Interviewer: What is the target, and where does the binder sit?

Designer: It is an Imm33-like domain-containing protein from Bacillota, possibly just one domain of it. The binder, a nanobody, is modelled against strands bearing aromatic and aliphatic side chains, bordered by acidic loops. Every structure and outcome here comes from computation, not measurement.

Interviewer: The target sequence is: MIKFSDKIVTAKNVLQLDEVYLQRASDCEKGDSGWYIGSVEETEDELEAFYAYQLLKIRPSIIQVLALPYEYLVVFEKGKIKAILDDKDVDVWNGVIN

The starting nanobody is: QLQLVESGGGLVQAGGSMRLSCAASGTDRSRLMGWHRQAPGKQRELVARILGSVTYYDDSVKGRFTISRDNTKNTVYLQMNSLKVEDTAVYYCAAKEGRTYSSTENRYYWGQGTQVTVSS

Predicted structure:
Amino acid sequence: MIKFSDKIVTAKNVLQLDEVYLQRASDCEKGDSGWYIGSVEETEDELEAFYAYQLLKIRPSIIQVLALPYEYLVVFEKGKIKAILDDKDVDVWNGVIN
Amino acid sequence: QLQLVESGGGLVQAGGSMRLSCAASGTDRSRLMGWHRQAPGKQRELVARILGSVTYYDDSVKGRFTISRDNTKNTVYLQMNSLKVEDTAVYYCAAKEGRTYSSTENRYYWGQGTQVTVSS
């Protein structure tokens, strides 16, 4: 279960983009959510870390997906969920989550 | 590690079609794969990418190129239709290593490239 005090890693400056993806890794340390936020177009190597509560202040739409299981991947476009891939890369999004 | 091998390039007349393939092998899993191209004297540019059911295309190829993926073969395809002389380039398959929290490194893997030449 993710806590709002857990950390989320982001590519630098990705939070200003309309199109982002979120991927949750299972091999994370205590205090880390396993979530990474990136751009499908990004080539930069720089990363930032946020507490989940800080990130939700910046992009509140991600609250919809933070509780998803490890190895899930979510694609957002303009603040809306475009796809949710389970741990086997099956798209399970049908317009409803939670 | 991940290794990418492209195939399917060659010579084709303008207006023709060609299909590129990229087979991925290795111990790493990549969920984001795509195609880039580099014309002589130019920078490598994004052509198309696929992430599960979600696809993205550069505007210059939208409506003419289709990217697809066969998860059972870990292979990505690029179907190129209505080819133009300006599509002439070396086409590279690319895959992005999945970022884990234990890794601080964002890494792309690249194939060796396959030449596509469109003659008028």
């Amino acid at each position: 279960m993710i806590k709002f005090s857990d950390k989320i890693v982001t590519a630098k400056n990705v939070l200003q983009l309309d199109e982002v993806y979120l991927q949750r890794a299972s091999d994370c340390e205590k205090g880390d959510s396993g979530w990474y936020i990136g751009s499908v177009e990004e080539t930069e190597d720089e990363l930032e870390a946020f507490y989940a509560y800080q990130l939700l202040k910046i992009r509140p739409s991600i609250i919809q997906v933070l509780a998803l299981p490890y190895e899930y991947l979510v694609v957002f476009e303009k603040g809306k969920i475009k796809a949710i891939l389970d741990d086997k890369d099956v798209d399970v999004w049908n317009g409803v989550i939670n | 590690q991940l290794q990418l091998v492209e195939s399917g390039g060659g010579l084709v007349q303008a207006g023709g079609s060609m299909r590129l393939s990229c087979a991925a092998s290795g111990t790493d899993r990549s969920r984001l794969m795509g195609w880039h191209r580099q014309a002589p004297g130019k920078q490598r540019e994004l052509v198309a990418r696929i992430l599960g059911s979600v696809t993205y295309y550069d505007d210059s190829v939208k409506g003419r190129f289709t990217i697809s993926r066969d998860n059972t073969k870990n292979t990505v395809y690029l179907q190129m239709n209505s080819l133009k002389v300006e599509d002439t380039a070396v086409y590279y398959c690319a895959a992005k290593e999945g970022r884990t929290y234990s890794s601080t490194e964002n890494r792309y893997y690249w194939g060796q490239g396959t030449q596509v030449t469109v003659s008028s």

Numbering runs sequentially along each chain, with no antibody scheme. Each variant is built on the parent, the best design so far.

The binder's Arg49, in CDR2, lies against target Val40 and forms a salt bridge with Glu41, while its CDR3 Ser103 grazes target Leu47. What happens to binding with Arg49His + Ser103Asp?

Designer: It's predicted to be roughly unchanged. His49 trades the salt bridge for a hydrogen bond to the target's Val40 backbone, which may compensate. Asp103 finds no lasting partner. The parent stays.

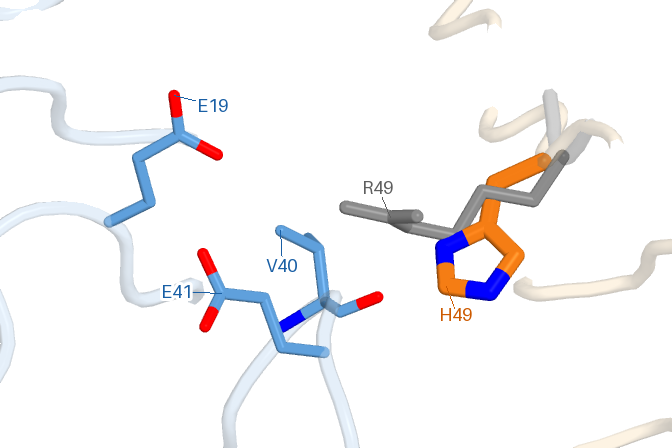
Arg49His beside target Glu19, Val40 and Glu41, with the old side chain gray, the new one orange and target residues blue. Dashes in these pictures mark polar contacts in a single prediction; the text counts only contacts that most of the models share.

Interviewer: In CDR1, Arg29 bonds to the target's Asp87 backbone and pairs with Asp89, and Leu32 touches target Val40. Is Arg29Lys + Leu32Trp tighter, looser or the same?

Designer: About the same, as modelled, so neither is kept. Lys29 only brushes target Asp87, while Trp32 reaches target Tyr21 and Val40. Added packing might offset the lost bonds.

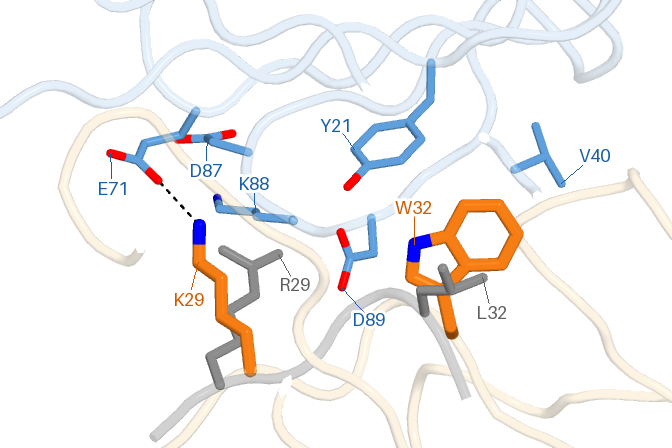
Arg29Lys + Leu32Trp with target Tyr21, Val40, Asp87 and Asp89.

Interviewer: CDR3's Tyr101 touches target Val9 and Cys28 and hydrogen-bonds to Asp32. What happens when the binder carries Tyr101Phe?

Designer: Predicted binding stays about level, and the parent stands. Phe101 retains only target Val9, suggesting that the hydroxyl's bond contributes little.

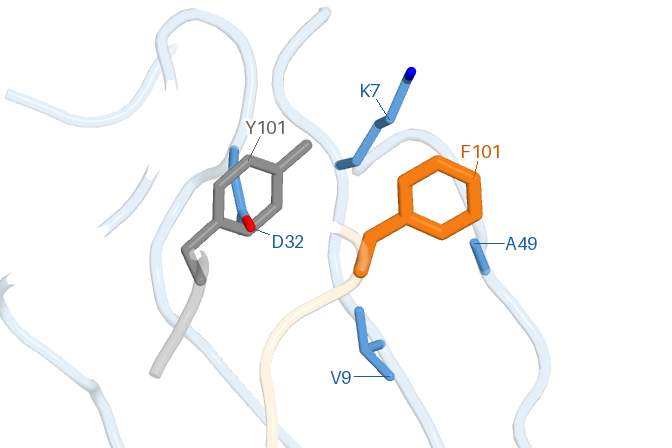
Tyr101Phe near target Val9 and Asp32, with the old binder laid onto the new pose.

Interviewer: Return to Arg29 and its links to target Asp87 and Asp89. Is Arg29Tyr a gain, a loss or neutral?

Designer: Neutral in the prediction, and not adopted. Tyr29 hydrogen-bonds to target Asp89, so a positive charge seems optional here.

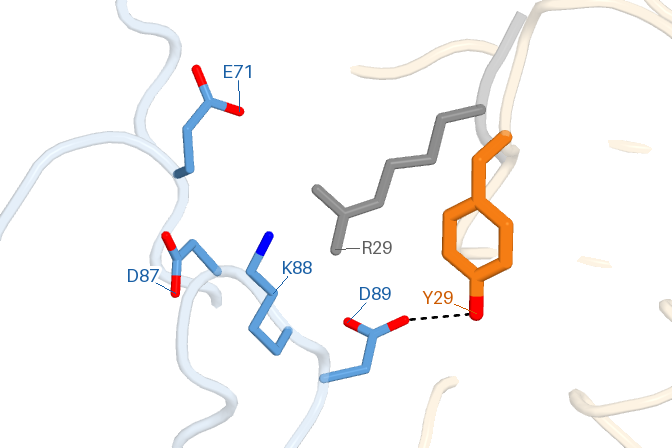
Arg29Tyr with target Glu71, Asp87, Lys88 and Asp89.

Interviewer: Arg99, in CDR3, rests on target Tyr36 and Leu47. Would you expect Arg99Tyr to destabilise the complex?

Designer: No, the complex is predicted to be stabilised, and this becomes the parent. Tyr99 keeps both contacts and adds target Val9. An aromatic ring probably suits this largely hydrophobic patch better than a flexible, charged chain.

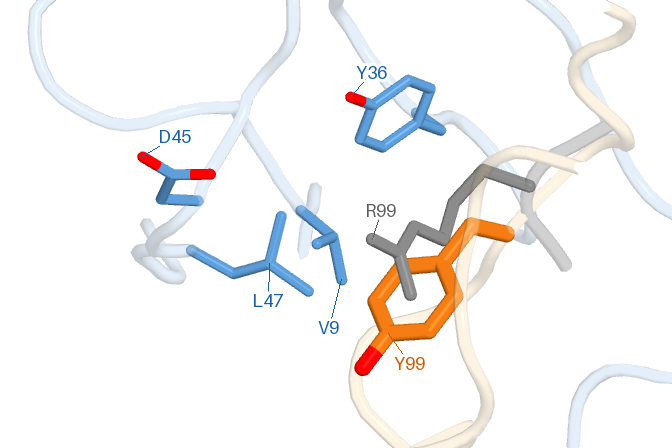
Arg99Tyr among target Val9, Tyr36, Asp45 and Leu47.

Interviewer: Tyr101 now touches target Val9 and Ala49, and Tyr108, further along CDR3, touches target Thr43. What if we go with Tyr101Pro + Tyr108Leu?

Designer: Predicted binding improves greatly, and both carry forward. Pro101 sits against target Ala25 and Cys28. Leu108 lies along target Glu42, Thr43 and Glu44, its backbone bonding to Glu44, and the binder's Leu32 and Gly34 also engage target Glu42. That acidic loop may fit more closely, though neither replacement can be credited alone.

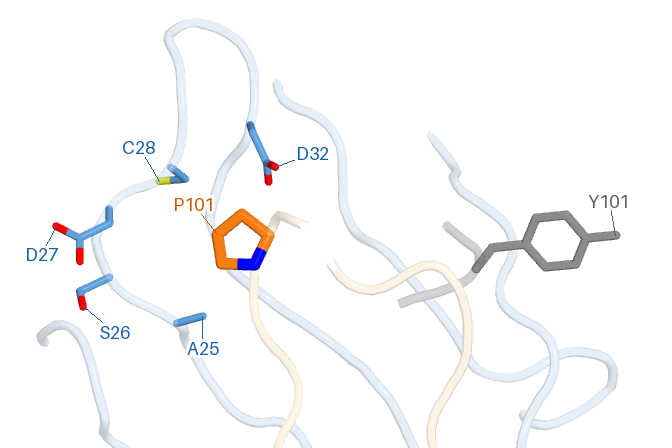
Tyr101Pro near target Ala25, Cys28 and Asp32, with the old binder overlaid on the new pose.

Interviewer: Leu108 lines that loop, and CDR1's Met33 just reaches target Glu42. Your verdict on Met33Lys + Leu108Arg: tighter, looser or the same?

Designer: Much looser, by prediction, so both are dropped. Arg108 forms salt bridges with target Glu42 and Asp45 but gives up leucine's packing and backbone bond, and Lys33 has no stable contact. Complementary charge may be a poor substitute for fit, or the lysine may disturb CDR1.

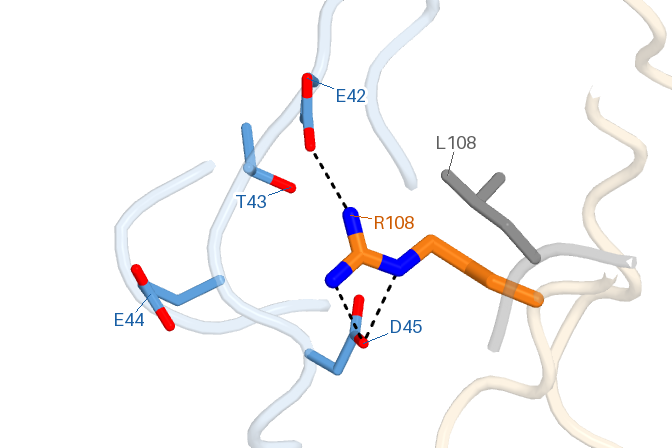
Leu108Arg beside target Glu42, Thr43, Glu44 and Asp45.

Interviewer: Leu32 now meets target Val40 and Glu42, and Ser103 still grazes target Leu47. What happens when the binder carries Leu32Met + Ser103Phe?

Designer: Computed binding deteriorates sharply, so the parent stays. Met32 keeps only target Val40, and Phe103 settles on nothing. The binder's Gly34, His36 and Arg49 lose contacts with target Glu42, which may explain the drop.

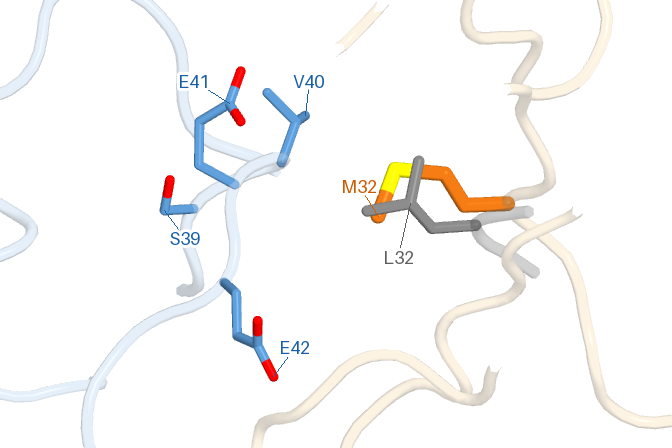
Leu32Met with target Ser39, Val40, Glu41 and Glu42.

Interviewer: In CDR2, Leu51 covers target Tyr21, Leu73 and Val75, and Val54 meets target Val75 and Lys82. Is Leu51Asn + Val54Ile a gain, a loss or neutral?

Designer: A large predicted loss, and not kept. The binder shifts, with Asn51 touching only target Tyr21 and Ile54 reaching target Glu19, Tyr21, Val40 and Val75. A polar amide probably suits the hydrophobic strand surface poorly, although the isoleucine could share responsibility.

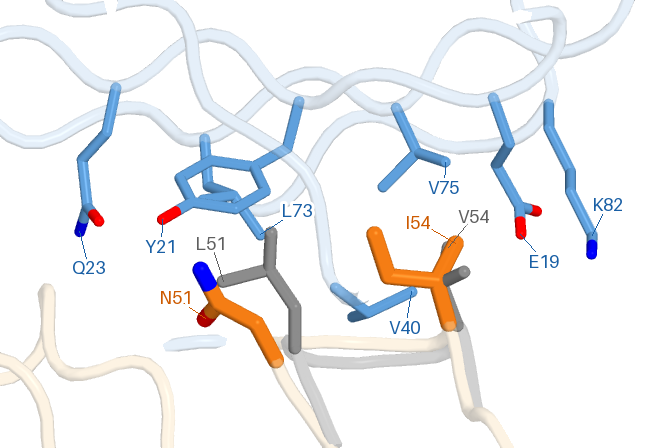
Leu51Asn + Val54Ile near target Tyr21, Leu73 and Val75, with the old binder laid onto the new pose.

Interviewer: Leu32 contacts target Val40 and Glu42, while Tyr99 spans target Val9, Ala25, Tyr36 and Leu47. Would Leu32Arg + Tyr99Met destabilise the complex?

Designer: Yes, severely in the prediction, so the parent holds. Arg32 touches target Tyr21 and pairs with Glu42, but Met99 merely skims target Ala25. Losing the ring's broad contact plausibly outweighs the new salt bridge.

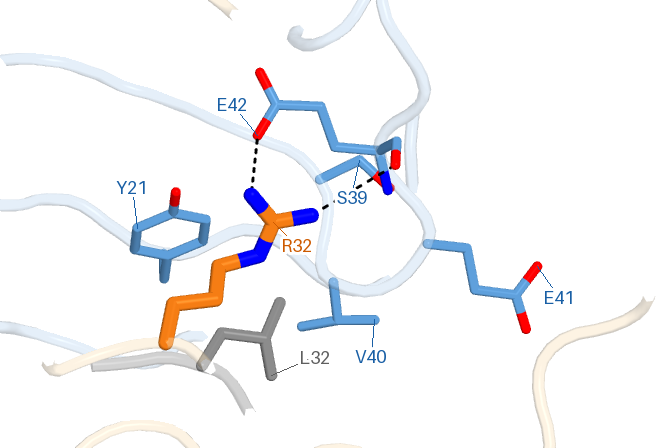
Leu32Arg with target Tyr21, Val40 and Glu42.

Interviewer: CDR1's Arg31 bonds to the backbones of target Glu71 and Asp86, leans on Leu73 and pairs with Asp89. The binder's Arg49 lies along target Val40 to Glu42. What happens with Arg31Val + Arg49Asn?

Designer: Predicted binding gets weaker, and the pair is set aside. Val31 touches only target Tyr21, and Asn49 keeps just a bond to the target's Val40 backbone. The shorter side chains probably cannot span the arginines' partners.

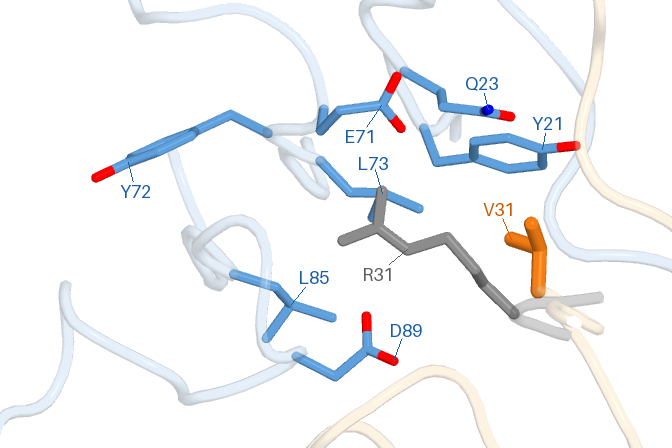
Arg31Val among target Tyr21, Glu71, Leu73 and Asp89.

Interviewer: Tyr99 covers its hydrophobic patch, and CDR3's Asn106 bonds backbone to backbone with target Asp45. Is Tyr99Lys + Asn106Pro tighter, looser or the same?

Designer: Far looser, as modelled, so neither stays. Lys99 hardly reaches target Ala25, and Pro106 only brushes target Glu44. Lysine lacks the ring and proline has no backbone amide hydrogen to donate, so both could contribute.

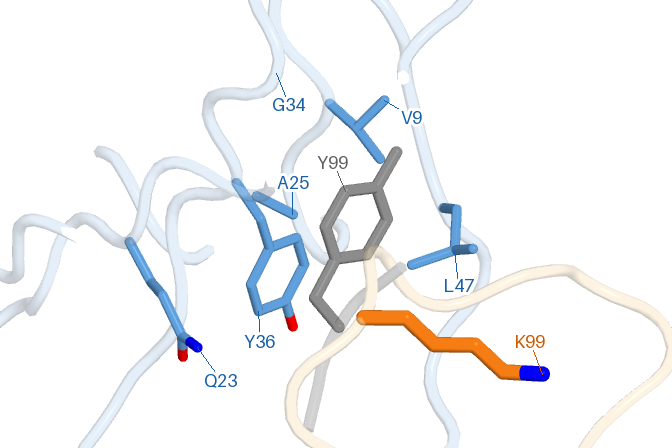
Tyr99Lys with target Val9, Ala25, Tyr36 and Leu47.

Interviewer: Gly52, in CDR2, lies just within reach of target Leu85 and Asp89. What happens when the binder carries Gly52Asn?

Designer: Binding is expected to deteriorate greatly, so glycine remains. Asn52 touches both residues and hydrogen-bonds to target Asp89. However, binder Arg29 loses its bonds, and Arg31 rearranges, releasing the target's Glu71 backbone. A side chain here seems to crowd the neighbouring network.

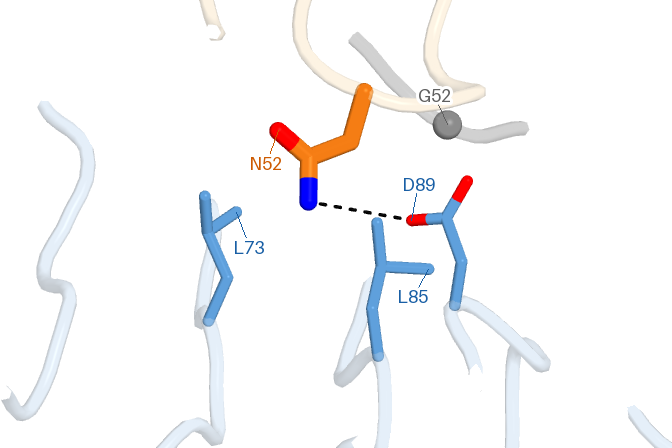
Gly52Asn beside target Leu73, Leu85 and Asp89.

Interviewer: Take Arg31 alone, with its ties to target Glu71, Leu73, Asp86 and Asp89. Would you label Arg31Leu a gain, a loss or neutral?

Designer: A large computed loss, so arginine stays. Leu31 makes no lasting contact, and binder Arg29 loses its bonds too. Arginine's reach, charge and hydrogen-bond donors probably anchor this edge of the site.

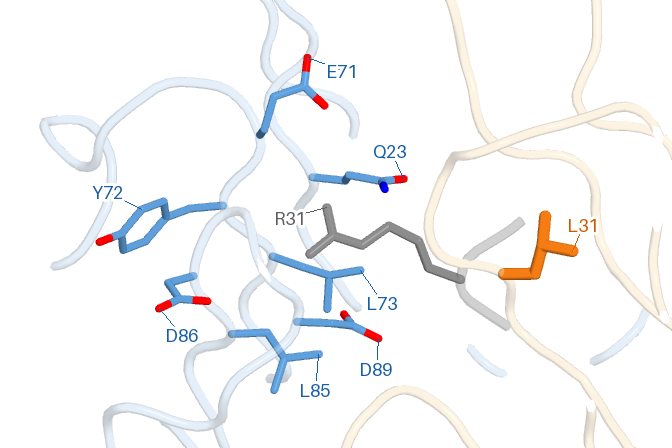
Arg31Leu with target Glu71, Leu73, Asp86 and Asp89.

Interviewer: Pro101 rests on target Ala25 and Cys28, and CDR3's Glu105 skims target Asp45 and Leu47. Would you expect Pro101Gly + Glu105Lys to destabilise the complex?

Designer: No, predicted stability is about the same, and the parent is retained. The Gly101 backbone bonds to target Asp27, perhaps making up for lost packing, while Lys105 remains peripheral despite the reversed charge.

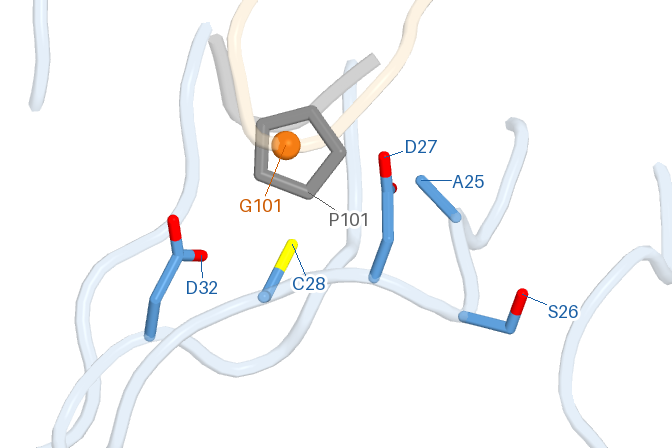
Pro101Gly near target Ala25, Asp27 and Cys28.

Interviewer: CDR3's Arg107 lightly touches target Glu44, and Leu108 follows target Glu42 to Glu44. What if we go with Arg107Glu + Leu108Tyr?

Designer: Modelled binding gets much weaker, and both are discarded. Glu107 puts a negative charge near target Asp45, and Tyr108 touches only target Glu42. Repulsion and poorer fit are both plausible causes.

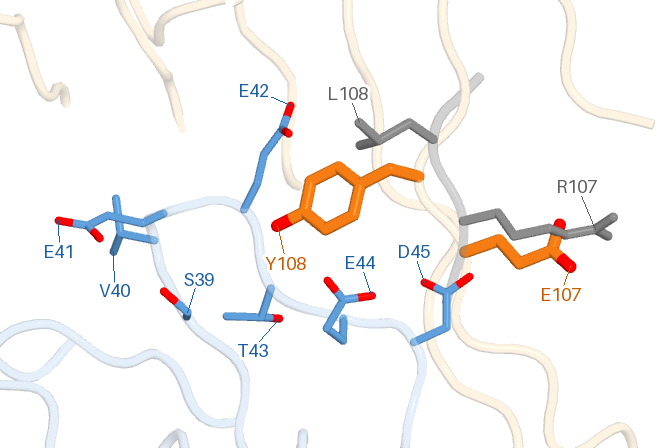
Arg107Glu + Leu108Tyr beside target Glu42, Thr43, Glu44 and Asp45.

Interviewer: Gly98, in CDR3, has no regular partner, and Asn106 has its backbone bond to target Asp45. Your verdict on Gly98Asn + Asn106Ile?

Designer: Tighter, by prediction, and this becomes the parent. Ile106 preserves that bond and adds packing against target Tyr36, Asp45 and Leu47. Asn98 only grazes target Gln23, to which the binder's Tyr99 backbone now bonds. Fuller coverage of the hydrophobic patch may explain it, but the two effects aren't separated.

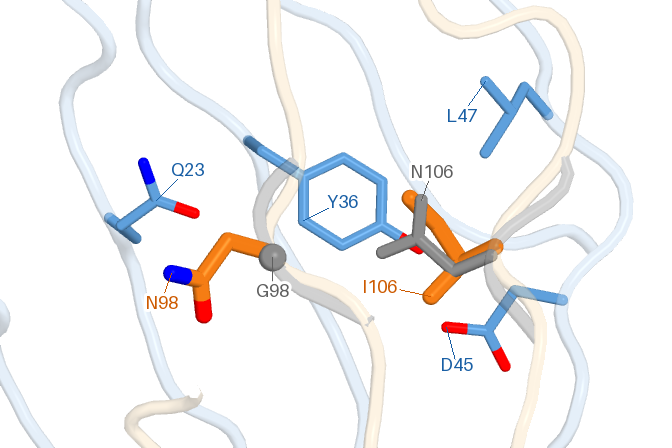
Gly98Asn + Asn106Ile with target Gln23, Tyr36, Asp45 and Leu47.

Interviewer: Ile106 has those contacts, and Gly52 still sits close to target Leu85 and Asp89. What happens when the binder carries Gly52Tyr + Ile106His?

Designer: Predicted binding deteriorates steeply, so the parent stands. Tyr52 presses on target Leu85 and Asp89, while binder Arg29 and Arg31 each lose a bond to the target's backbone. His106 hydrogen-bonds to target Tyr36 and keeps the backbone bond, but no longer covers target Leu47. Crowding at 52 and reduced packing at 106 could both matter.

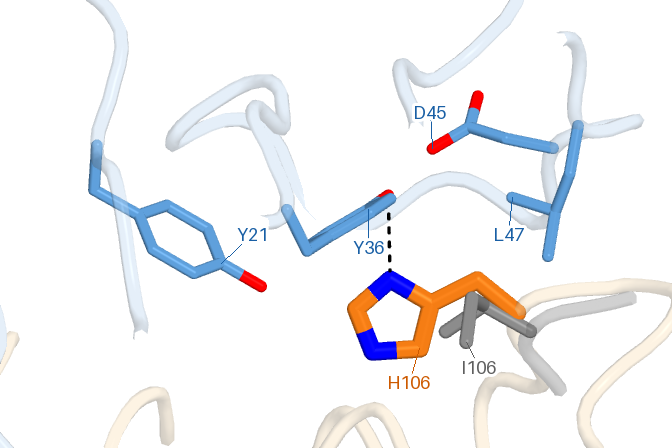
Ile106His among target Tyr21, Tyr36, Asp45 and Leu47.

Interviewer: Which design ranks best overall?

Designer: The one carrying Gly98Asn + Arg99Tyr + Tyr101Pro + Asn106Ile + Tyr108Leu. Its predicted binding is far better than the starting design's, and its interface is confidently modelled.

Its sequence is: QLQLVESGGGLVQAGGSMRLSCAASGTDRSRLMGWHRQAPGKQRELVARILGSVTYYDDSVKGRFTISRDNTKNTVYLQMNSLKVEDTAVYYCAAKENYTPSSTEIRLYWGQGTQVTVSS

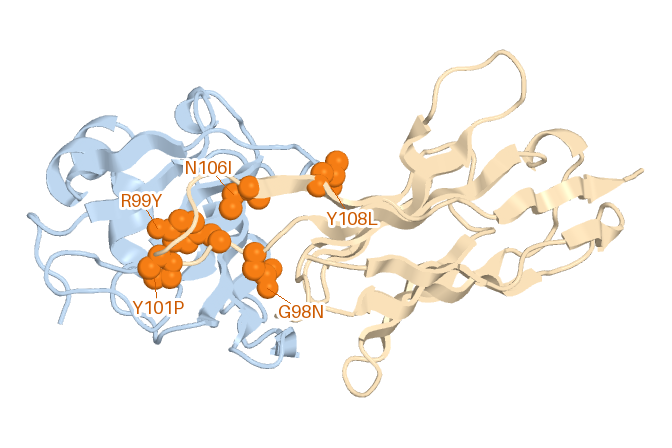
The whole final complex, with the target pale blue, the binder pale orange and side chains that differ from the start as orange spheres.

Interviewer: So what does this target want from a binder?

Designer: The predictions favor hydrophobic packing from CDR3: tyrosine at 99 and isoleucine at 106 over target Tyr36 and Leu47, and leucine at 108 along the target's Glu42 loop. They also favor keeping Leu32 beside target Val40 and Glu42, Leu51 on target Tyr21 and Leu73, Arg31 bonded to target Glu71, Asp86 and Asp89, and glycine at 52. Single replacements support the choices at 31, 52 and 99, while the others rest on pairs. Binder positions 29 and 101 appear more tolerant.

They disfavor a side chain at 52, a hydrophobic one at 31, a polar one at 51, losing the ring at 99, and probably an acid at 107. Although the site is acidic, variants with new salt bridges from 32 or 108 fare much worse, so the predictions favor preserving close packing and backbone hydrogen bonds over simply adding positive charge.